A protein surface that mixes exposed hydrocarbon with charged side chains and open backbone sets a binder two tasks at once: it must cover the nonpolar patches and still satisfy the polar groups it takes away from water. The site considered here is such a surface, formed by strands, helices and loops of an acetyltransferase (GNAT) domain-containing protein from Prosthecobacter. The binder is an 82-residue minibinder. Every structure and binding effect described is computed, and none has been measured.

Target sequence: MAEIYRLCIEGADWMPTKAQAAADFHRDSAGERQFVVEIEKEVLGFISVWEPDAFIHLLFVHPRYQGVGVGTLLLEGLIQHVSPPWRLKCVCANRRAREFYQKRGWRWLEQGLSEGDPYDLLEFGCAG

Starting binder: QFYGYAYQGGRRAEVLSRESTLSFLRTLLYNAFEEEREDGSEEAFRRILERFEEAFSELFERNPELREEFLEIYEERKAAAQ

This is the structural model for those sequences.
């Protein structure tokens, strides 16, 4: 997971350099529960969840396996472990992620700032 | 074989599901088609196949029968999307 986190952060052209330099998987996932998808000893991607709020803090897919439905698989598997409604913050500069969530019925709640970076707060599984 | 894991405070994540390798690839493929459903073009379908062959190249090289079965599923799903 830490390696996937690092690889995704290094390749995130949409992420400000300050945020990339500050990324630390162990600090950023502390107290959270992690779920992965693996095939033949290779982790394809993972979710890190703050369970008390059903808040998805991290949803990361190994760069090799992006574009083959792993993100959807992670979310579909999560239902058995963490009940919706789920929430997450999607950095506004990350267009691919915003499109991914919009296509899957996540609804926009509000926009905010995290250390100067705008994000959308999204919710899944609530009526409305 | 398909495996999912979940971690609690450390090393291995908790298992999300258990499926055969082919069933896993079928699920991924269906998810990939769903992600491209609004495009619907032949080009979009070709990109899906290219992504899978790139991502799972070593798995397919080790398992040519698996690759053949996957391609049948791909063609069936593509035909259904047209």
């Amino acid at each position: 997971m830490a390696e996937i986190y690092r690889l995704c952060i290094e390749g995130a052209d949409w992420m400000p350099t300050k945020a990339q330099a500050a990324a630390d998987f162990h600090r950023d996932s502390a107290g959270e529960r992690q779920f992965v998808v693996e095939i033949e000893k290779e982790v394809l991607g993972f979710i890190s969840v703050w369970e008390p709020d059903a808040f998805i803090h991290l949803l990361f897919v190994h760069p090799r396996y992006q574009g083959v439905g792993v993100g959807t698989l992670l979310l579909e598997g999560l239902i058995q472990h963490v009940s919706p409604p789920w929430r997450l913050k999607c950095v506004c500069a990350n267009r691919r992620a915003r499109e991914f969530y919009q296509k899957r019925g996540w609804r926009w709640l509000e926009q905010g700032l995290s250390e100067g970076d705008p994000y959308d707060l999204l919710e899944f599984g609530c009526a409305g | 074989q398909f495996y999912g894991y979940a971690y609690q405070g450390g090393r291995r994540a908790e298992v999300l599901s258990r499926e055969s390798t082919l069933s896993f690839l079928r699920t991924l493929l269906y998810n990939a088609f769903e992600e491209e459903r609004e495009d619907g073009s032949e080009e979009a379908f070709r990109r899906i196949l290219e992504r899978f062959e790139e991502a799972f190249s070593e798995l397919f090289e080790r398992n040519p029968e698996l690759r053949e079965e996957f391609l049948e599923i791909y063609e069936e799903r593509k035909a259904a999307a047209q």

In the starting model, the binder's long N-terminal loop lies along the target strand that carries R33 to I39, with binder Y5 and Y7 making backbone hydrogen bonds to it. From the binder's first helix, F24, L28 and A32 meet a nonpolar surface that includes target V37, I39, V68, V70 and L73. From the second helix, F52 and F56 rest against target V68, with F56 also reaching Y65. Each mutant is built on, and compared with, the best design up to that point, called the baseline. Mutations always refer to the binder.

F24→L: predicted binding improves over the baseline. The phenylalanine, in the first helix, spans target V37, I39, L44 and L73, whereas the leucine touches only I39. The binder settles into a different position, in which its S17 lies against target V37 and hydrogen-bonds to the backbone of E38. Binder R51 also trades hydrogen bonds with the target backbone at R64 and Q66 for one at G67. The smaller side chain plausibly allows a better overall fit, even though it covers less itself. This mutant becomes the baseline.

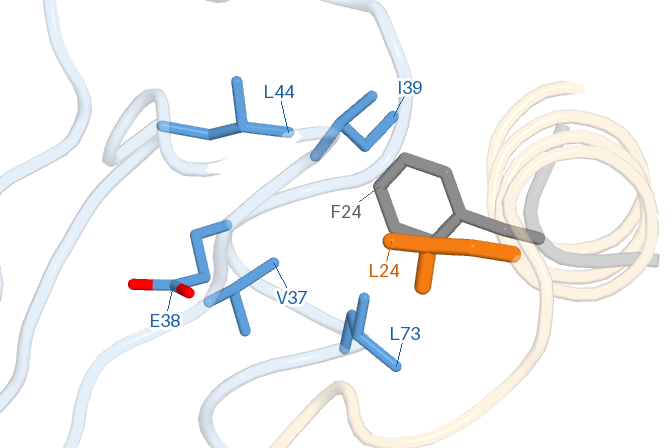
F24→L beside target V37, E38, I39, L44 and L73, with the old side chain in gray, the new one in orange and target residues in blue. In every panel, a dashed line is a polar contact in that particular model; the description keeps to bonds found in a majority of the models.

Under E35→S/F56→H, predicted binding is far worse, and the model no longer places the binder with any certainty. In the baseline, binder E35 hydrogen-bonds to target T72 and forms a salt bridge with R104, while F56 nestles among target I39, L44, Y65 and V68. Serine is short and uncharged, and histidine brings polar nitrogens into a largely nonpolar cluster. Either could be costly, but the pair does not reveal which matters more. Neither is kept.

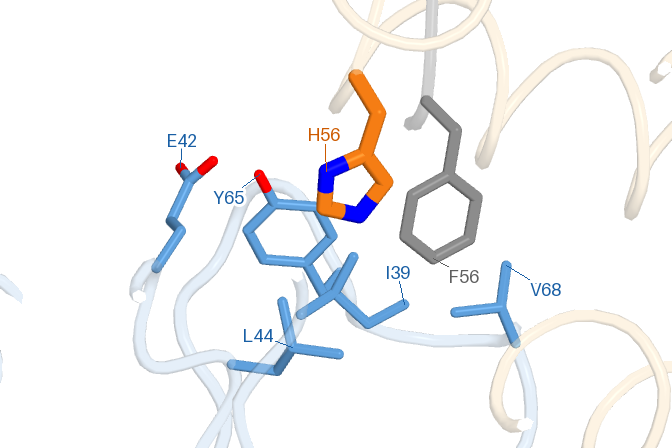
F56→H near target I39, E42, L44, Y65 and V68, with the mutant laid onto the earlier design's pose.

L24→I/L59→V is expected to leave binding about as it is. Isoleucine keeps the contact with target I39, and valine, in the second helix, still lies against target E40. A hydrogen bond from binder T21 to E40 disappears without evident cost. Both positions seem to accept a different aliphatic shape, and the baseline stands.

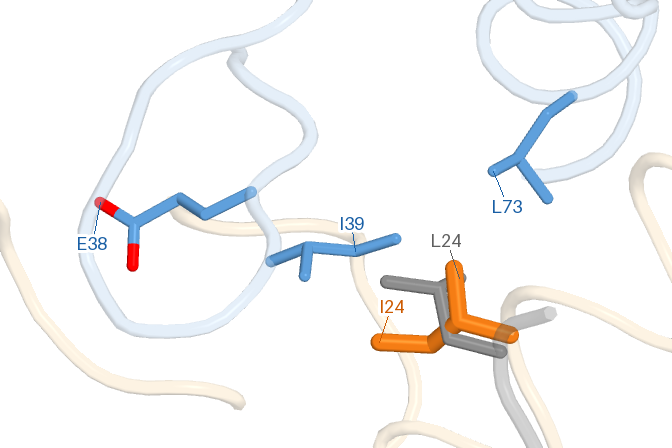
L24→I with target E38, I39 and L73.

With Q1→S/Q8→G, the binder is predicted to grip the target better. Both positions belong to the N-terminal loop, and neither has a lasting contact with the target before or after mutation, although the binder as a whole repositions. Direct contacts therefore do not explain the gain. Glycine may let the loop bend more comfortably, but its contribution cannot be separated from that of the serine. Both mutations join L24 in the new baseline.

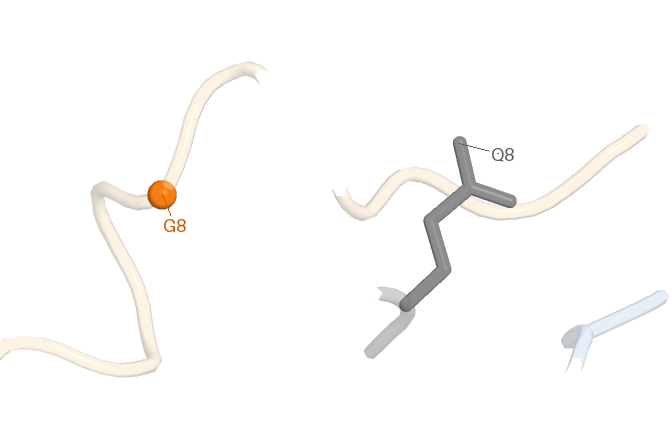
Q8→G, with the old binder laid onto the new pose and no target residue near enough to be drawn.

With G4→L/Y5→F, the modelled hold on the target loosens. In the current baseline neither loop residue is steadily engaged, and it is binder A13 and E14 that lie along the target strand. The new leucine reaches target F35 and the phenylalanine reaches M1 and V36. As the binder moves, however, A13 loses M1 and V36, and E14 loses its backbone hydrogen bonding to V36. The new nonpolar contacts appear to displace a better arrangement, and the pair is dropped.

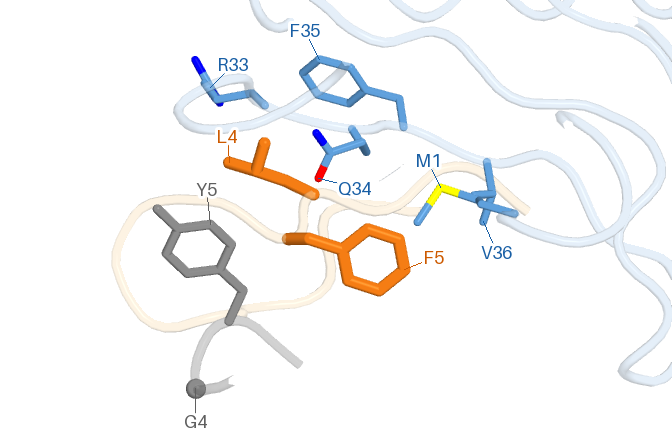
G4→L/Y5→F near target M1, R33, Q34, F35 and V36, with the old binder laid onto the new pose.

The G4→L mutant on its own shows poorer predicted binding. Where glycine makes no stable contact, leucine merely grazes target H81. Binder F2 gains a contact with target E38, but S17 lets go of V37 and the E38 backbone, and R51 leaves G67 for the backbone of R64 and Q66. This mutation is thus enough to do harm, perhaps because the loop needs the small size or backbone freedom of glycine. G4 stays.

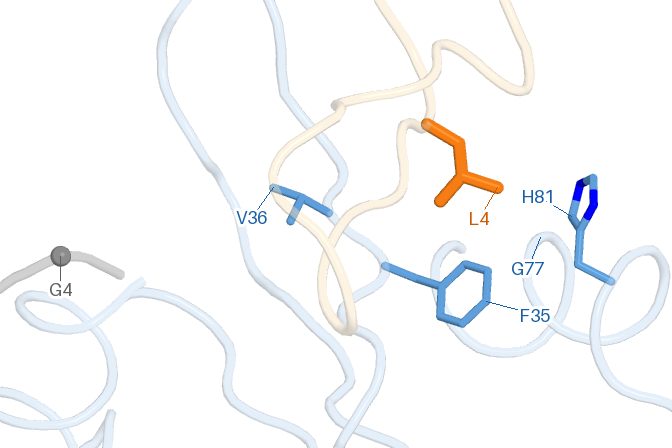
G4→L with target F35, V36, G77 and H81, the old binder laid onto the new pose.

E35→D: computed binding holds steady against the baseline. In the first helix, glutamate hydrogen-bonds to target T72 and rests against R104. The shorter aspartate gives up T72 but forms a salt bridge with R104, and the bond from binder T21 to target E40 is also lost. Either carboxylate seems suited to the neighborhood of this arginine. With nothing gained, E35 remains.

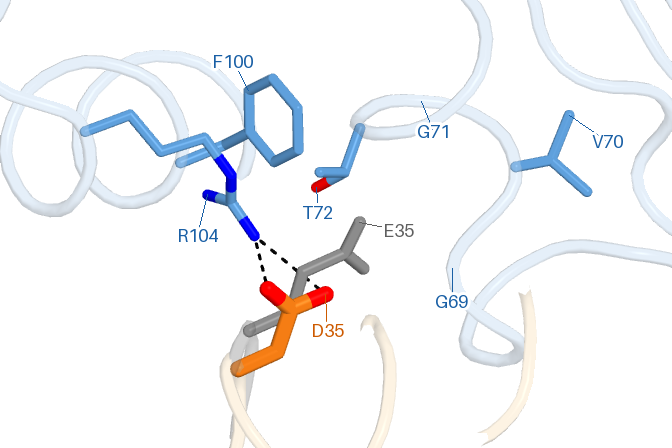
E35→D among target G69, V70, G71, T72, F100 and R104.

Under G4→L/A6→E, binding is predicted to be worse. Both loop positions go from being unengaged to touching the target: leucine meets G77, and glutamate lies against F35 and forms a salt bridge with R33. Yet the binder shifts, its A13 comes away from target M1, Q34 and V36, and its R51 again bonds to the backbone of R64 and Q66. The added charge pair does not rescue a design carrying leucine at position 4, and the baseline is retained.

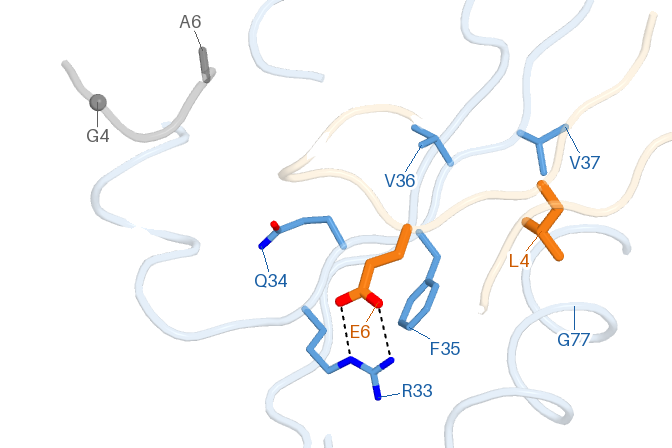
G4→L/A6→E near target R33, Q34, F35, V36, V37 and G77, with the old binder laid onto the new pose.

F52→W is expected to weaken binding greatly. Both rings, projecting from the second helix, contact target V68, so the larger indole finds no new partner. The binder is repositioned, its N31 loses a hydrogen bond to the backbone of target G69, and its R51 moves from G67 to the backbone of R64 and Q66. The likely cause is too much bulk beside this target loop, which disturbs the neighboring contacts. F52 is kept.

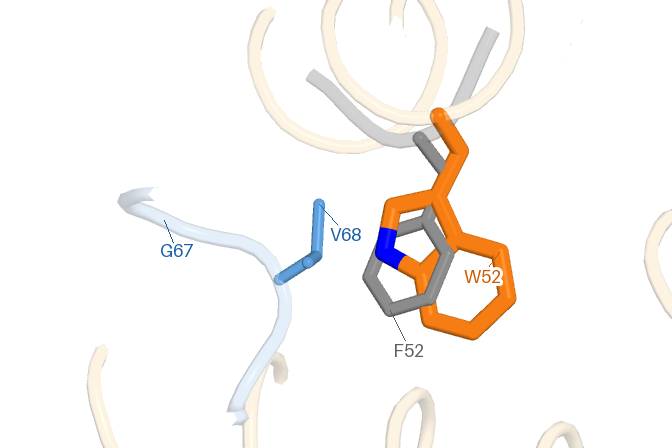
F52→W beside target G67 and V68.

With A6→E/L59→I, the binder is predicted to grip about as well as before. This time the loop glutamate, like the alanine it replaces, finds no regular partner. Isoleucine adds target I39 to the existing contact with E40, while binder F56 loses touch with target L44. The gain and loss may offset each other, and neither mutation is adopted.

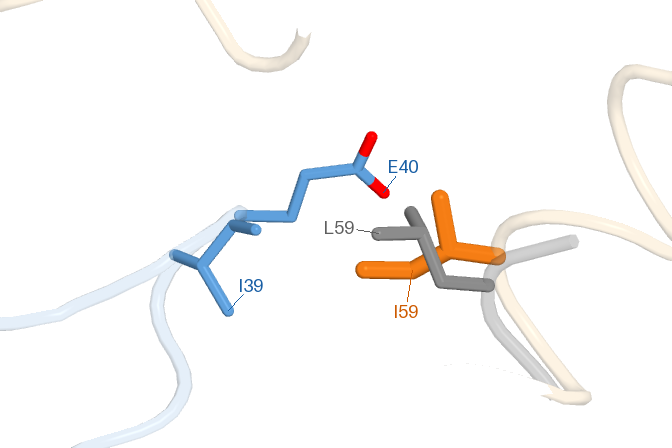
L59→I beside target I39 and E40.

With Y5→L, the computed hold on the target is essentially unchanged. Neither side chain engages the target consistently, and a new contact between binder R11 and target G31 brings no evident benefit. Although the tyrosine lies on the target strand in the starting model, its ring seems dispensable in the present arrangement. The baseline does not change.

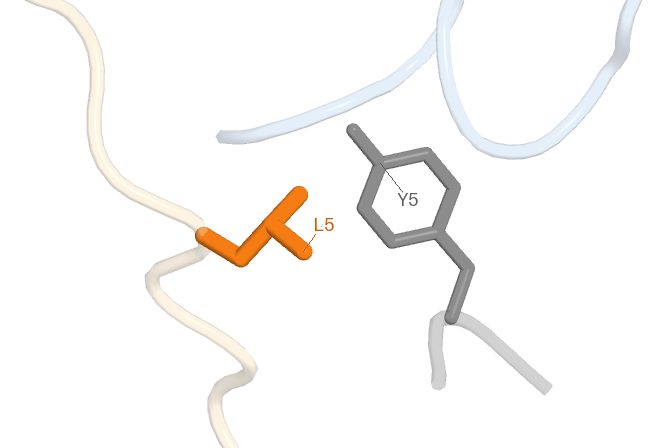
Y5→L, with the old binder laid onto the new pose and no target residue close enough to show.

The R62→M mutant shows much the same predicted binding. This second-helix arginine forms a salt bridge with target E40 in the starting model, but only brushes it in the baseline, and methionine makes no persistent contact. Removing a charge that is so loosely paired apparently costs little. The mutation is not carried forward.

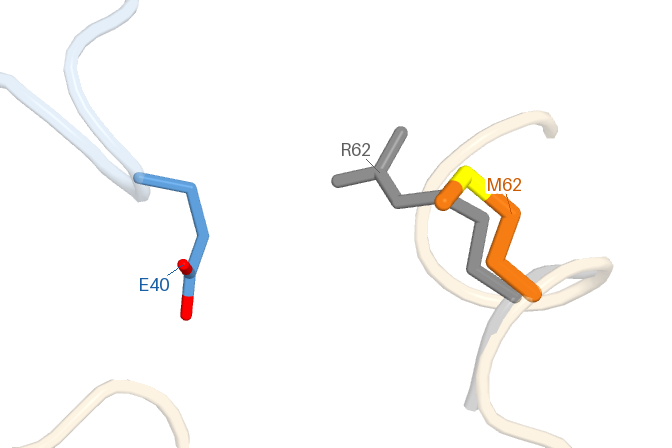
R62→M near target E40.

L59→I: modelled binding stays level with the baseline. As it does in company with A6→E, the isoleucine touches both target I39 and E40, while binder F56 loses target L44. That exchange can now be assigned to position 59, where moving the side-chain branch seems to redistribute packing without improving it. Leucine stays.

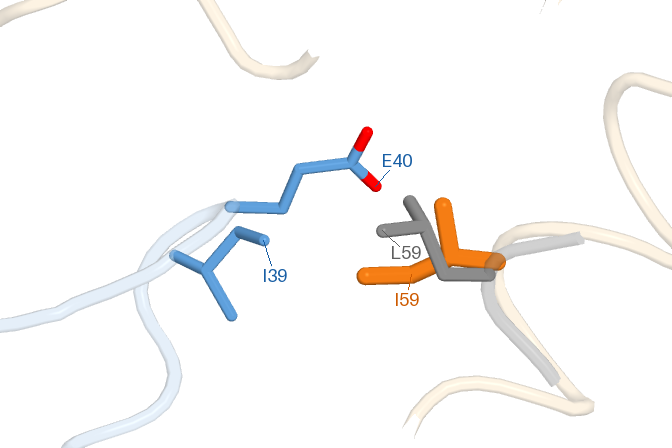
L59→I with target I39 and E40.

Under L24→I, predicted binding is all but unaffected. Isoleucine takes over the contact with target I39, binder L59 also comes to touch I39, and binder T21 loses its hydrogen bond to target E40. The two isomers have nearly the same volume, which may matter more here than their branching. L24 is retained.

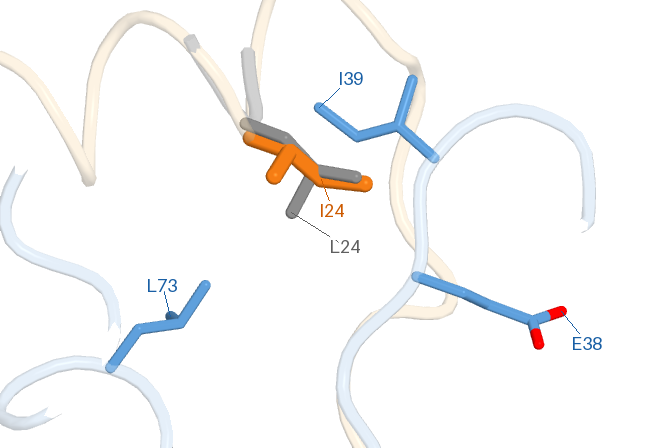
L24→I near target E38, I39 and L73.

Y3→F/G4→L is expected to weaken binding. Neither loop position holds the target before or after the change. The binder nevertheless moves, its A6 meeting target Q34 and its L28 parting from target G69. The result resembles that of G4→L alone, so it says little about the tyrosine hydroxyl. Since leucine 4 accompanies a loss whether or not it touches the target, an effect on the loop's conformation is a reasonable inference. The pair is set aside.

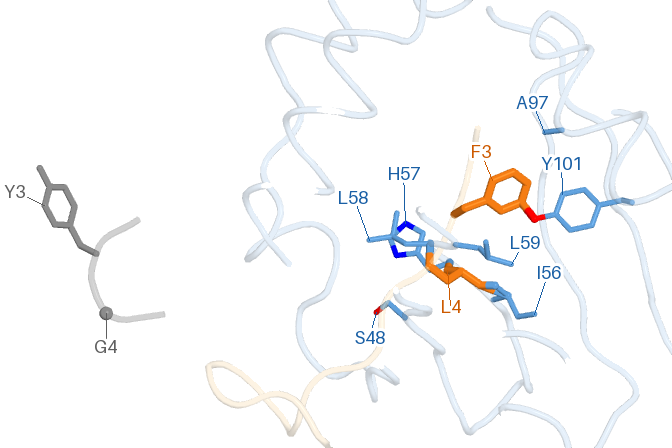
Y3→F/G4→L with target S48, I56, H57, L58, L59, A97 and Y101, the old binder laid onto the new pose.

With R11→T, the binder's predicted grip is about the same. Both the long, cationic arginine and the short, neutral threonine make only glancing contact with target E32 and Q34. This loop position probably lies too far toward the rim for its charge to count, and the baseline stands.

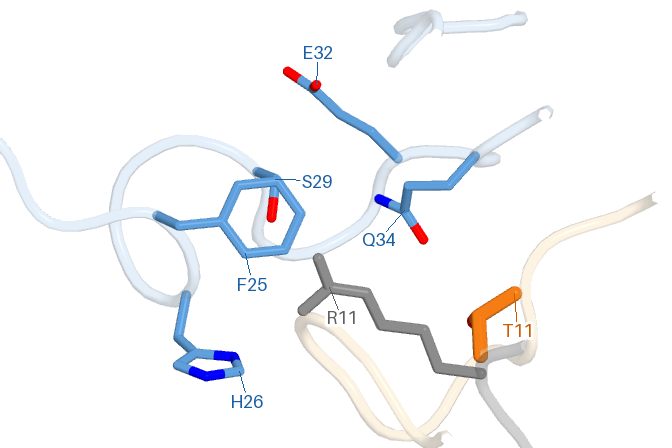
R11→T with target F25, H26, S29, E32 and Q34.

With L59→M, the modelled hold on the target is little changed. The flexible methionine reaches target I39 as well as E40, and binder F56 loses target L44, just as with isoleucine. Position 59 appears tolerant of nonpolar side chains of varied shape, and the mutation is not kept.

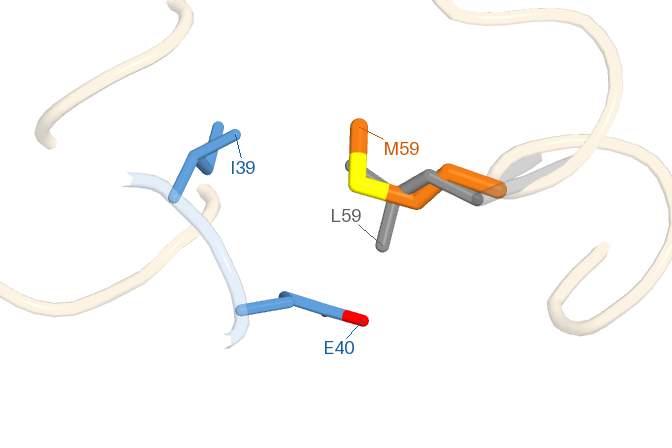
L59→M beside target I39 and E40.

The best design overall is therefore Q1→S/Q8→G/F24→L. It is predicted to bind far better than the starting binder, and its interface is modelled with confidence.

Final binder: SFYGYAYGGGRRAEVLSRESTLSLLRTLLYNAFEEEREDGSEEAFRRILERFEEAFSELFERNPELREEFLEIYEERKAAAQ

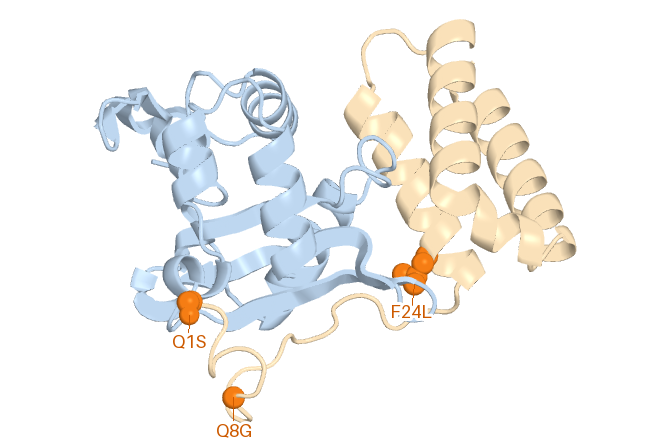
The whole final complex, with the target in pale blue, the binder in pale orange and the side chains that differ from the start as orange spheres.

The predictions favor a binder that pairs with the target's exposed strand and covers the nonpolar surface beside it. Binder residues 13 to 17 do the pairing: E14 and L16 make backbone hydrogen bonds with target Q34 and V36, and S17 bonds to the backbone of E38. E14 adds a salt bridge to target R33, while L16 fits among F35, V37, L74, G77 and H81. These roles come from the modelled structure, as the positions are not themselves mutated.

In the helices, the predictions favor leucine or isoleucine over phenylalanine at binder position 24, facing target I39, and phenylalanine over tryptophan at 52, facing V68. Nonpolar L25, L28, A32 and F56 extend the cover, N31 bonds to the target backbone at G69, and either acidic residue serves at 35, near target R104. Positions 5, 11, 59 and 62 tolerate the single substitutions tried. In the loop, the favored combination is S1 with G8, and glycine left at 4. The changes to avoid are leucine at 4, extra bulk at 52, and the joint loss of the carboxylate at 35 and the phenyl ring at 56. On this target, a new contact is a poor bargain in the models when it pulls the binder off the strand.